# Substitutions in a minibinder against an archelosaur PH domain-containing protein

The target is a PH domain-containing protein from Archelosauria.

Target sequence: MDEVVVKQGLLYLQQQQTFGKKWRKFWAVLYRESACSCAHLELFEGSGPPTSEKPKKAESGKKLIKLSNCVHVAEANGDTSSPKETVPFILETTDKRYLLAAESTEVANWVLTLCDLAFAVRVAACSWWWWGVM

Starting binder sequence: GKEAKRRLFKELMKELYPDIQKVIDEVLEDPEKSEEILKKYPKIFKDEKMRRIFKVLVARAKYYKEMGASREEARQALMKNFPQNLYDYVQ

The two are predicted to dock like this:
Amino acid sequence: MDEVVVKQGLLYLQQQQTFGKKWRKFWAVLYRESACSCAHLELFEGSGPPTSEKPKKAESGKKLIKLSNCVHVAEANGDTSSPKETVPFILETTDKRYLLAAESTEVANWVLTLCDLAFAVRVAACSWWWWGVM
Amino acid sequence: GKEAKRRLFKELMKELYPDIQKVIDEVLEDPEKSEEILKKYPKIFKDEKMRRIFKVLVARAKYYKEMGASREEARQALMKNFPQNLYDYVQ
């Protein structure tokens, strides 16, 4: 269906709250680079993909993480706690360091796919970035 | 507005392109010497956002060397990455 979507599923993101840190559920959608945008990860608050019946919830809960300024993707060290049956991993950009967690059977695929998209050596055939906005 | 930012991006690309080619070649030669490379281009890297762009180039160069990418593949990937991040800088 969406040729630019390469992976999606449930992720947890650790967020700083007033009284400590809290893991929140997001539906994650990982996009490969296209003619119109760089590779990126969208996080929609909640347990599943946004639907046409609730577009305002998708808009208000969405986070966008561009992979063009990613510097590191790796599983977190074993001392990092995360929700039951998940494994934490780090997605670091020059703007922010994200502590995420995926279901234990999925974490390797998330990390590898994020690395492939963030650090890809092969470029898209149509790259508009070189000439600026067109 | 939108048109002014497009002009600024194009002007910065044109201004920075020759030096960025040299920076990328030096980073690919030895990404572990990143601090020495920064010092060679002080006019560019006095800007903190340009230093952030450089950090991305270094991180990617290290990754490409570890995965065994050819020098030319790595070079093209970094040359593509730089304008993506410069565009965000202009915004």

All structures and changes in binding described here are computed from predicted complexes, not measured.

## Lys10→Arg/Lys55→Ile

With Lys10→Arg/Lys55→Ile, the modelled interface improves. Both binder positions are peripheral. In helix 1, Lys10 grazes target Val133, whereas arginine finds no lasting partner. In helix 4, Lys55 brushes target Val71 and Glu92, and the uncharged isoleucine brushes Val71 and Thr94. Binder Arg60 also gains a hydrogen bond to the backbone of target Cys70, so the benefit may be indirect. This variant becomes the working design.

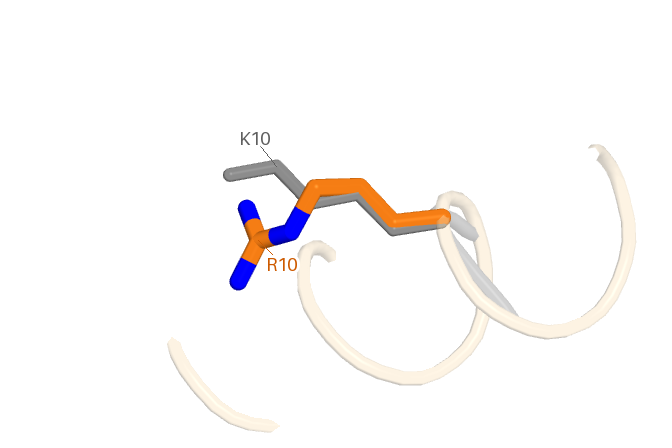
Lys10→Arg, with the old binder laid onto the new pose, the old side chain gray and the new one orange; target residues, blue in these close-ups, are too distant to appear. Here and below, any dashes link polar atoms that lie close in one sampled model; a bond that most other predictions lack is treated as absent in the text.

## Tyr64→Asp/Ala77→Ile

Computed binding falls sharply for Tyr64→Asp/Ala77→Ile, and no reliable complex emerges. In the working design, Tyr64 of helix 4 lies against target Phe119 and Val121 and hydrogen-bonds to the Phe119 backbone, while Ala77 of helix 5 meets the same valine. Aspartate would bring charge to this nonpolar patch, and isoleucine could crowd it. The pair is dropped.

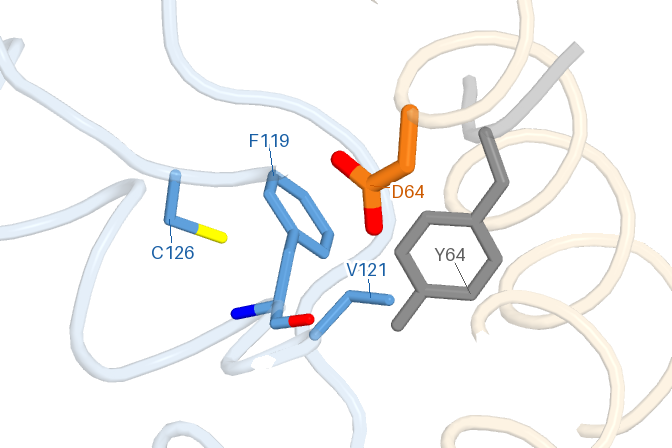
Tyr64→Asp, overlaid on the earlier pose, with target Phe119, Val121 and Cys126.

## Val56→Asn/Arg60→Val

Val56→Asn/Arg60→Val is predicted to be severely damaging, leaving the binder's placement uncertain. Both sites are in helix 4, where Val56 rests on target Asn69 and Val71. Arg60 hydrogen-bonds to the target backbone at Leu67, Ser68, Cys70 and Ala118, and leans on Phe119. Arginine's guanidinium group suits a cluster of backbone carbonyls, which a valine side chain cannot satisfy. That is the likelier cause, although neither substitution is isolated.

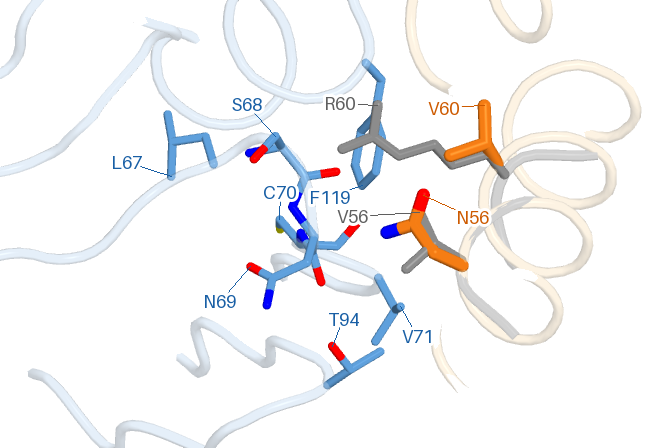
Arg60→Val and Val56→Asn, overlaid on the earlier pose, near target Leu67 through Val71, Thr94 and Phe119.

## Ala74→Val/Asp88→Phe

The Ala74→Val/Asp88→Phe variant underperforms badly in silico and yields no dependable binding mode. Phenylalanine cannot maintain the salt bridge between binder Asp88 and target Lys66. Ala74, also in helix 5, has no persistent target contact, though a branched replacement might disturb the binder's own packing. Neither substitution is kept.

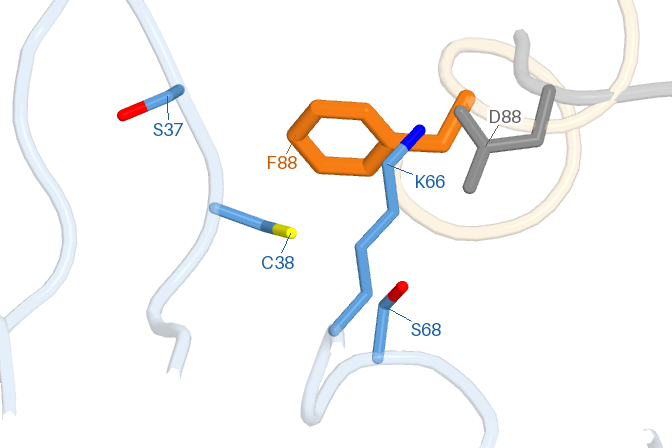
Asp88→Phe, overlaid on the earlier pose, with target Ser37, Cys38, Lys66 and Ser68.

## Gly68→Phe/Ala77→Ser

Gly68→Phe/Ala77→Ser is predicted to diminish binding greatly, with no trustworthy docked structure. Binder Gly68 lies in a loop without steady target contact, and it may permit a backbone turn that phenylalanine resists. Serine at 77 would place a polar hydroxyl where alanine's methyl meets target Val121. Either could be responsible, and the working design stands.

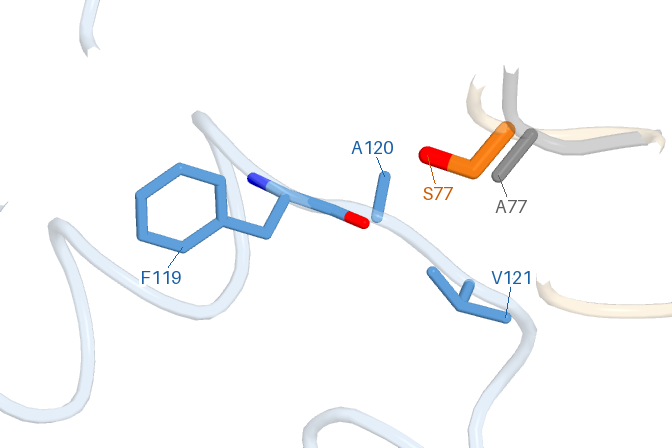
Ala77→Ser, overlaid on the earlier pose, beside target Phe119, Ala120 and Val121.

## Met67→Asp/Asn85→Val

The modelled interface deteriorates markedly under Met67→Asp/Asn85→Val. Binder position 67, in helix 4, engages the target in neither form. Asn85 in helix 5 hydrogen-bonds to both the backbone and side chain of target Ser68 and touches Asn69; valine merely rests against the serine. Binder Asp88 picks up a hydrogen bond to that serine, but binder Arg52 loses its packing with target Thr94. Removing the asparagine's amide plausibly contributes to the decline, and the variant is set aside.

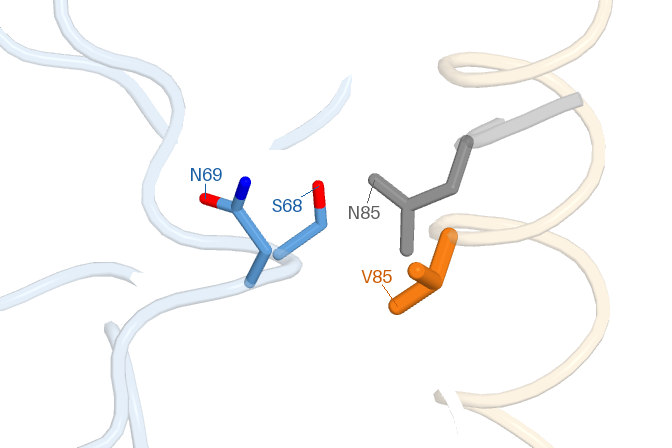
Asn85→Val next to target Ser68 and Asn69.

## Tyr63→Lys/Asn81→Arg/Asn85→Gln

Computed binding goes down with Tyr63→Lys/Asn81→Arg/Asn85→Gln. Lysine in helix 4 still lies against target Phe119, as Tyr63 does. In helix 5, Arg81 trades asparagine's hydrogen bond to the target Ser68 backbone for a salt bridge with Glu33 and contact with Val123. The longer Gln85 only skims that serine.

The binder shifts: its Arg60 loses hydrogen bonds to the target backbone at Leu67 and Cys70, its Tyr64 switches backbone partner from Phe119 to Ala120, and its Gln84 bonds to target Ser127. The new interactions apparently fail to repay the loosened hold around target Ser68, so none of these substitutions carries forward.

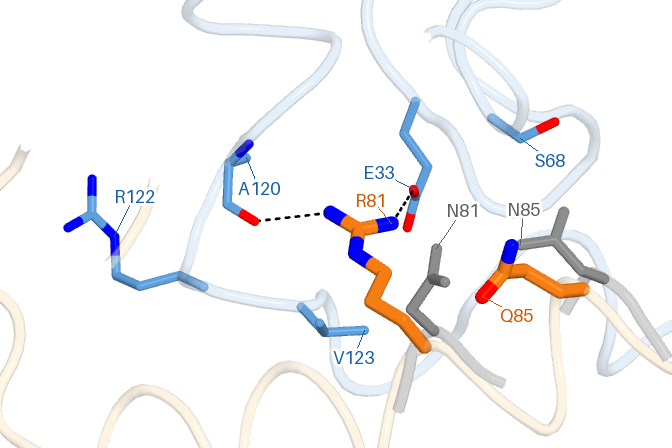
Asn81→Arg and Asn85→Gln, with the old binder laid onto the new pose, near target Glu33, Ser68, Ala120, Arg122 and Val123.

## Ala59→Ile/Tyr63→Val

Ala59→Ile/Tyr63→Val is predicted to be highly damaging. These helix 4 positions keep their respective target partners, Val71 and Phe119, but the binder moves. Its Arg60 loses the hydrogen bond to the target Ser68 backbone, and its Arg52 and Ala77 come away from target Thr94 and Val121, although its Asp88 gains a bond to Ser68. Adding bulk at 59 while removing it at 63 may reseat the helix. The working design is unchanged.

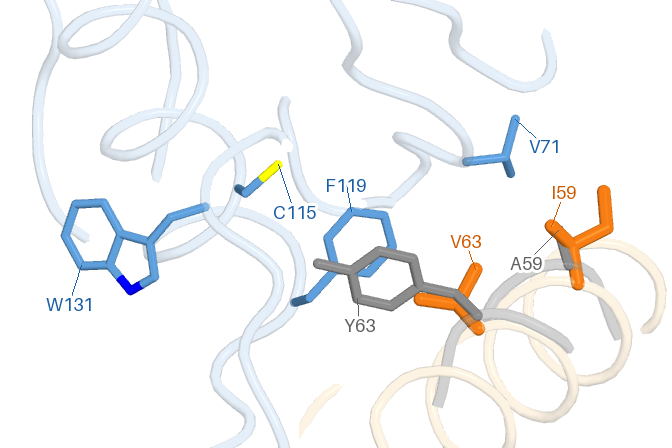
Tyr63→Val and Ala59→Ile with target Val71, Cys115, Phe119 and Trp131.

## Arg60→Asn/Tyr63→His/Asn81→Asp

For Arg60→Asn/Tyr63→His/Asn81→Asp, predicted binding drops steeply and the complex cannot be placed with confidence. Asparagine is probably too short to span the target backbone groups that binder Arg60 reaches. Histidine offers target Phe119 a smaller, more polar ring, and aspartate lacks the donor group with which binder Asn81 can bond to the target Ser68 backbone. All three are discarded.

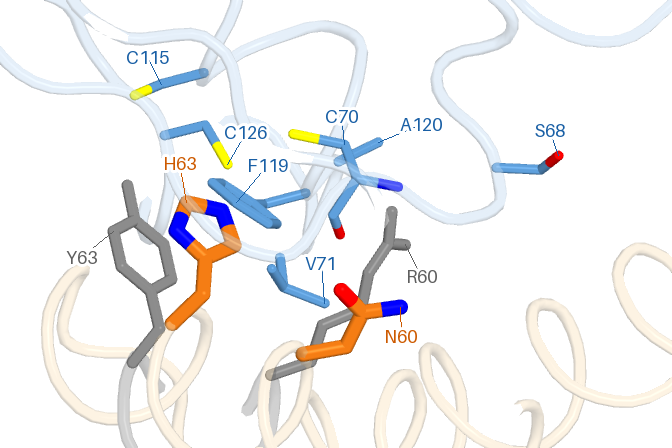
Arg60→Asn and Tyr63→His, overlaid on the earlier pose, among target residues including Ser68, Cys70, Cys115 and Phe119.

## Ala59→Leu/Gln84→Tyr

Ala59→Leu/Gln84→Tyr fares far worse in silico than the working design, giving no credible pose. Binder Ala59 sits against target Val71, and this second enlargement again hints at limited room. Gln84 in helix 5 hydrogen-bonds to target Glu33 and touches Ser68, a site where a rigid ring may fit poorly. The two effects cannot be separated.

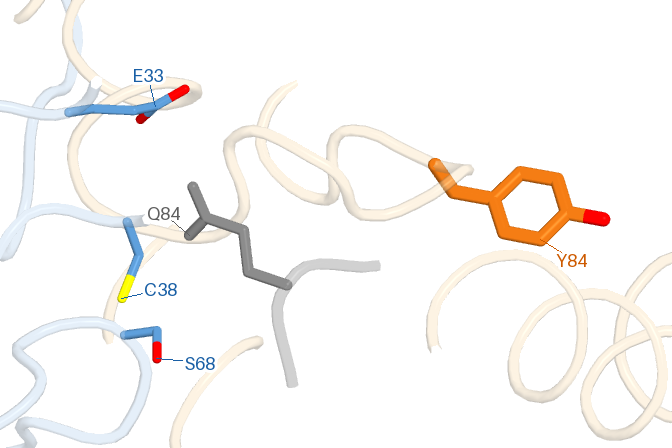
Gln84→Tyr, overlaid on the earlier pose, with target Glu33, Cys38 and Ser68.

## Tyr63→Ala/Glu73→Asn/Ala77→Tyr

A large loss of computed binding accompanies Tyr63→Ala/Glu73→Asn/Ala77→Tyr, and the docking becomes unreliable. Alanine removes the binder ring that covers target Phe119, while tyrosine at 77 puts a ring where a methyl suffices against target Val121. Glu73 in helix 5 only grazes that valine, making it a less obvious culprit. The variant goes no further.

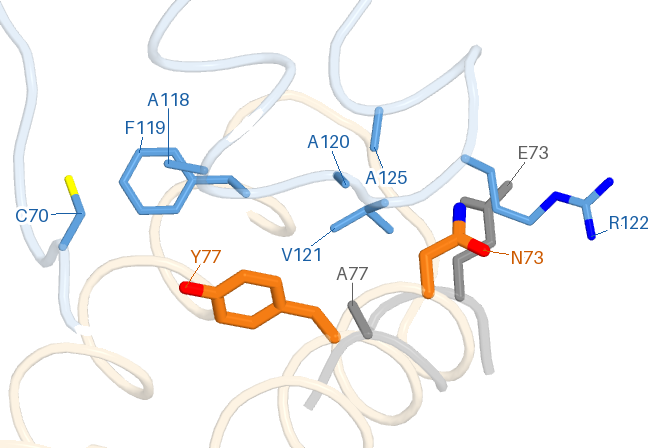
Ala77→Tyr and Glu73→Asn, overlaid on the earlier pose, near target Cys70, Ala118 through Arg122, and Ala125.

## Arg52→Tyr/Arg60→Tyr/Gly68→Phe

Arg52→Tyr/Arg60→Tyr/Gly68→Phe is predicted to diminish binding drastically, with no convincing arrangement of the two chains. Arg52 in helix 4 rests on target Thr94 and forms a salt bridge with Asp95, which neutral tyrosine cannot replace. Nor can a tyrosine hydroxyl reproduce binder Arg60's network of backbone bonds. With the binder's loop glycine also replaced, several causes are possible. The working design stays.

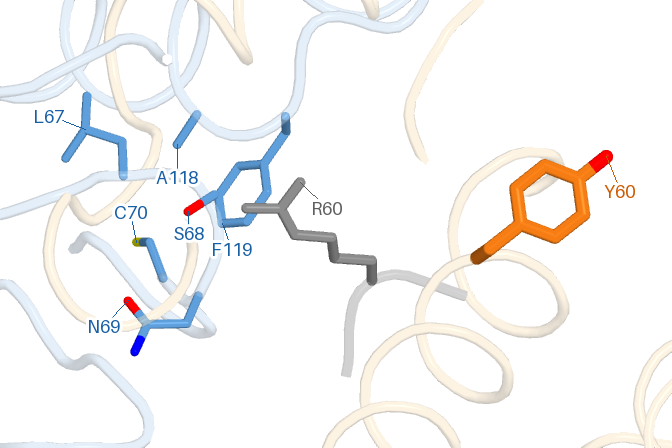
Arg60→Tyr, overlaid on the earlier pose, with target Leu67 through Cys70, Ala118 and Phe119.

## Arg6→Met/Val56→Ala/Pro83→Lys

Arg6→Met/Val56→Ala/Pro83→Lys is predicted to boost binding. Position 6 in helix 1 has no stable target contact before or after. Where binder Val56 presses on target Asn69 and Val71, alanine lightly touches these along with Ser68 and Thr94. Binder Pro83 has no steady partner in the working design, whereas lysine brushes target Trp130.

Binder Tyr63 now also reaches target Cys115, and binder Tyr64 adds a hydrogen bond to the target Ala120 backbone, though binder Asn85 leaves target Asn69. A smaller residue at 56 may let helix 4 settle, and removing proline may regularize helix 5, but neither effect is isolated. All three substitutions enter the working design.

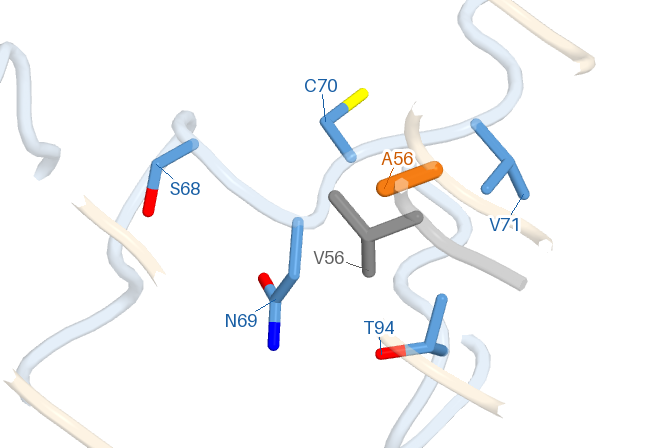
Val56→Ala facing target Ser68, Asn69, Cys70, Val71 and Thr94.

## Ile55→Val/Ala56→Gly/Tyr63→Phe

With Ile55→Val/Ala56→Gly/Tyr63→Phe, the modelled interface deteriorates severely. Binder Ile55 now rests on target Thr94, a contact the shorter valine loses. Gly56 only skims target Val71 and Thr94 and may destabilize helix 4. Binder Phe63 keeps target Cys115 and Phe119 and adds Trp129, yet the pose shifts, breaking the hydrogen bonds from binder Tyr64 to the target Ala120 backbone and from binder Asn85 to the target Ser68 side chain. These individually modest substitutions are not adopted.

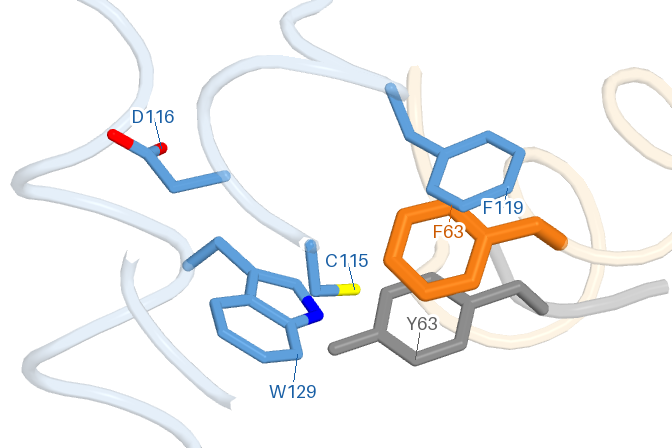
Tyr63→Phe with target Cys115, Asp116, Phe119 and Trp129.

## Met13→Tyr/Arg60→Tyr/Ala74→Met

The Met13→Tyr/Arg60→Tyr/Ala74→Met variant underperforms by a wide margin in silico, and its position on the target is unresolved. Met13 in helix 1 has no regular target contact, and binder Ala74 only brushes target Val121. Losing binder Arg60's backbone bonds is the likeliest explanation, since every replacement of this arginine has coincided with an unreliable complex. The working design keeps all three residues.

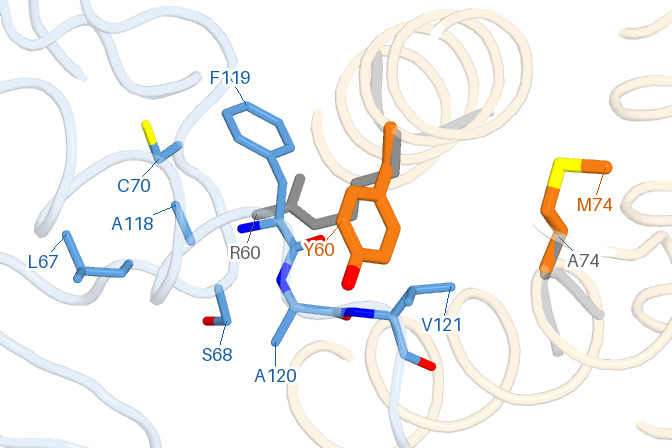
Arg60→Tyr and Ala74→Met, overlaid on the earlier pose, near target Leu67, Ser68, Cys70 and Ala118 through Val121.

## Ala56→Val/Tyr63→Lys/Gln84→His

Computed binding goes down substantially for Ala56→Val/Tyr63→Lys/Gln84→His. The restored binder valine presses on target Asn69, and Lys63 keeps target Phe119 but loses Cys115. Binder His84 exchanges glutamine's hydrogen bond to target Glu33 for one to Ser68 and also touches Cys38. Meanwhile, binder Arg60 releases the target Cys70 backbone. Valine at 56 is workable in earlier designs, so it probably does not explain the whole loss. The variant is passed over.

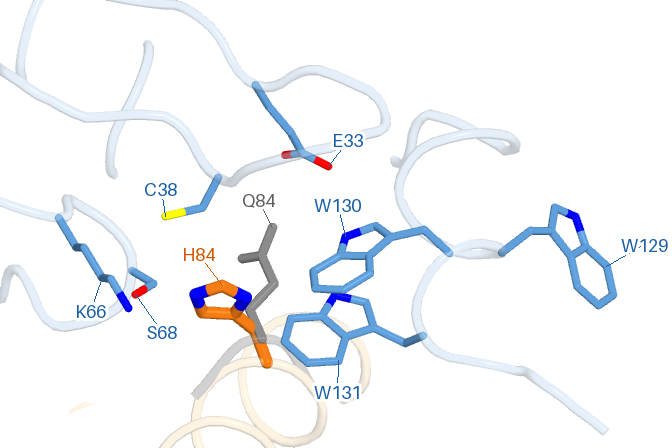
Gln84→His with target Glu33, Cys38, Lys66, Ser68 and Trp129 through Trp131.

## Arg52→Lys/Ala69→Val/Gln84→Glu

Arg52→Lys/Ala69→Val/Gln84→Glu is predicted to be advantageous. Binder Lys52 preserves both the contact with target Thr94 and the salt bridge to Asp95. In the binder's loop, Val69 sits firmly against target Val121, which alanine only grazes. Binder Glu84 gives up the hydrogen bond to target Glu33 and puts a like charge near it, but nestles against target Cys38, Ser68 and Trp131. Binder Tyr87 also gains contact with that tryptophan. The added packing may outweigh the repulsion, so the result need not mean that glutamate itself helps. This becomes the working design.

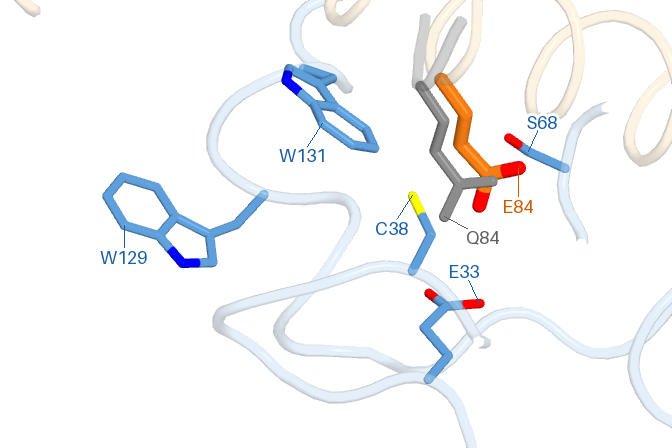
Gln84→Glu with target Glu33, Cys38, Ser68, Trp129 and Trp131.

## Phe9→Ile/Tyr64→Phe

Phe9→Ile/Tyr64→Phe is predicted to be tolerated, leaving computed binding about level. Isoleucine in helix 1 loses Phe9's contact with target Trp131. Binder Phe64 still covers target Phe119 and Val121, but without a hydroxyl it no longer bonds to the Phe119 and Ala120 backbone. The ring therefore appears to matter more than the hydroxyl at 64. With no clear gain, the working design is retained.

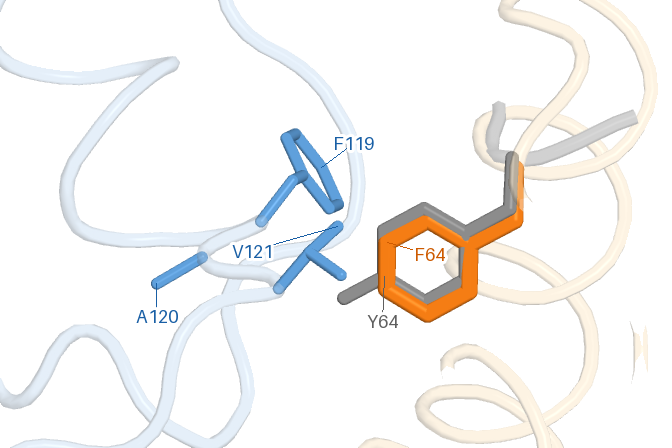
Tyr64→Phe beside target Phe119, Ala120 and Val121.

## Phe9→Ile/Ile55→Tyr/Asn81→Thr

The modelled interface deteriorates with Phe9→Ile/Ile55→Tyr/Asn81→Thr. Binder Ile9 meets target Met134 instead of Trp131, and Tyr55 gives up target Thr94 for a faint touch on Val71. Binder Thr81 loses the hydrogen bond to the target Ser68 backbone. Binder Asn85 also loses its packing and side-chain bond with that serine, and binder Glu84 leaves target Trp131. Because Ile9 is tolerated in the preceding variant, suspicion falls on 55 and 81. The working design remains in place.

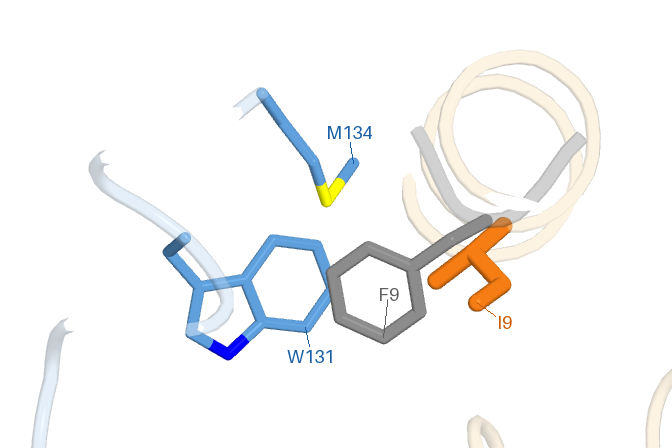
Phe9→Ile with target Trp131 and Met134.

## The resulting design

The best design overall carries Arg6→Met/Lys10→Arg/Arg52→Lys/Lys55→Ile/Val56→Ala/Ala69→Val/Pro83→Lys/Gln84→Glu. It far outperforms the starting binder in silico, and its interface is predicted with confidence.

Final binder sequence: GKEAKMRLFRELMKELYPDIQKVIDEVLEDPEKSEEILKKYPKIFKDEKMRKIFIALVARAKYYKEMGVSREEARQALMKNFKENLYDYVQ

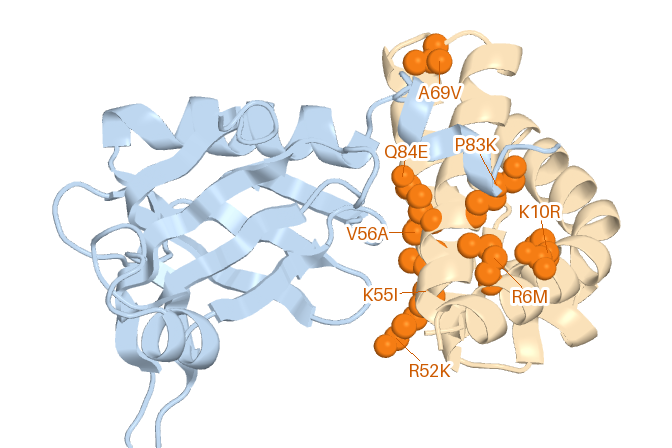
The whole final complex, with the target pale blue, the binder pale orange and side chains that differ from the start as orange spheres.

## What the predictions favor against this target

The predictions favor a polar core built on binder helices 4 and 5. Binder Arg60 bonds to the target backbone at Leu67, Ser68, Cys70 and Ala118, while binder Asn81 and Asn85 hold target Ser68. Every variant replacing any of these loses computed binding, though always alongside other substitutions.

Beside that core, the target's Cys115, Phe119 and Val121 favor nonpolar cover: binder tyrosine at 63, tyrosine or phenylalanine at 64, valine at 69 and alanine at 77. Alanine also appears to suit binder positions 56 and 59, and isoleucine at 55 reaches target Thr94. At the edges, the favored design pairs a positive residue at 52 with target Asp95, binder Lys80 with target Glu33 and binder Asp88 with target Lys66. Binder Lys83, Glu84 and Tyr87 engage target Trp131.

The models argue against bulk at binder positions 59 and 77, rings at 84, charge at 64, glycine at 56, and replacing Tyr63 or the loop's Gly68. These warnings all come from combined substitutions. Across them, a new local contact seldom offsets the predicted cost of disturbing the hydrogen bonds around target Ser68.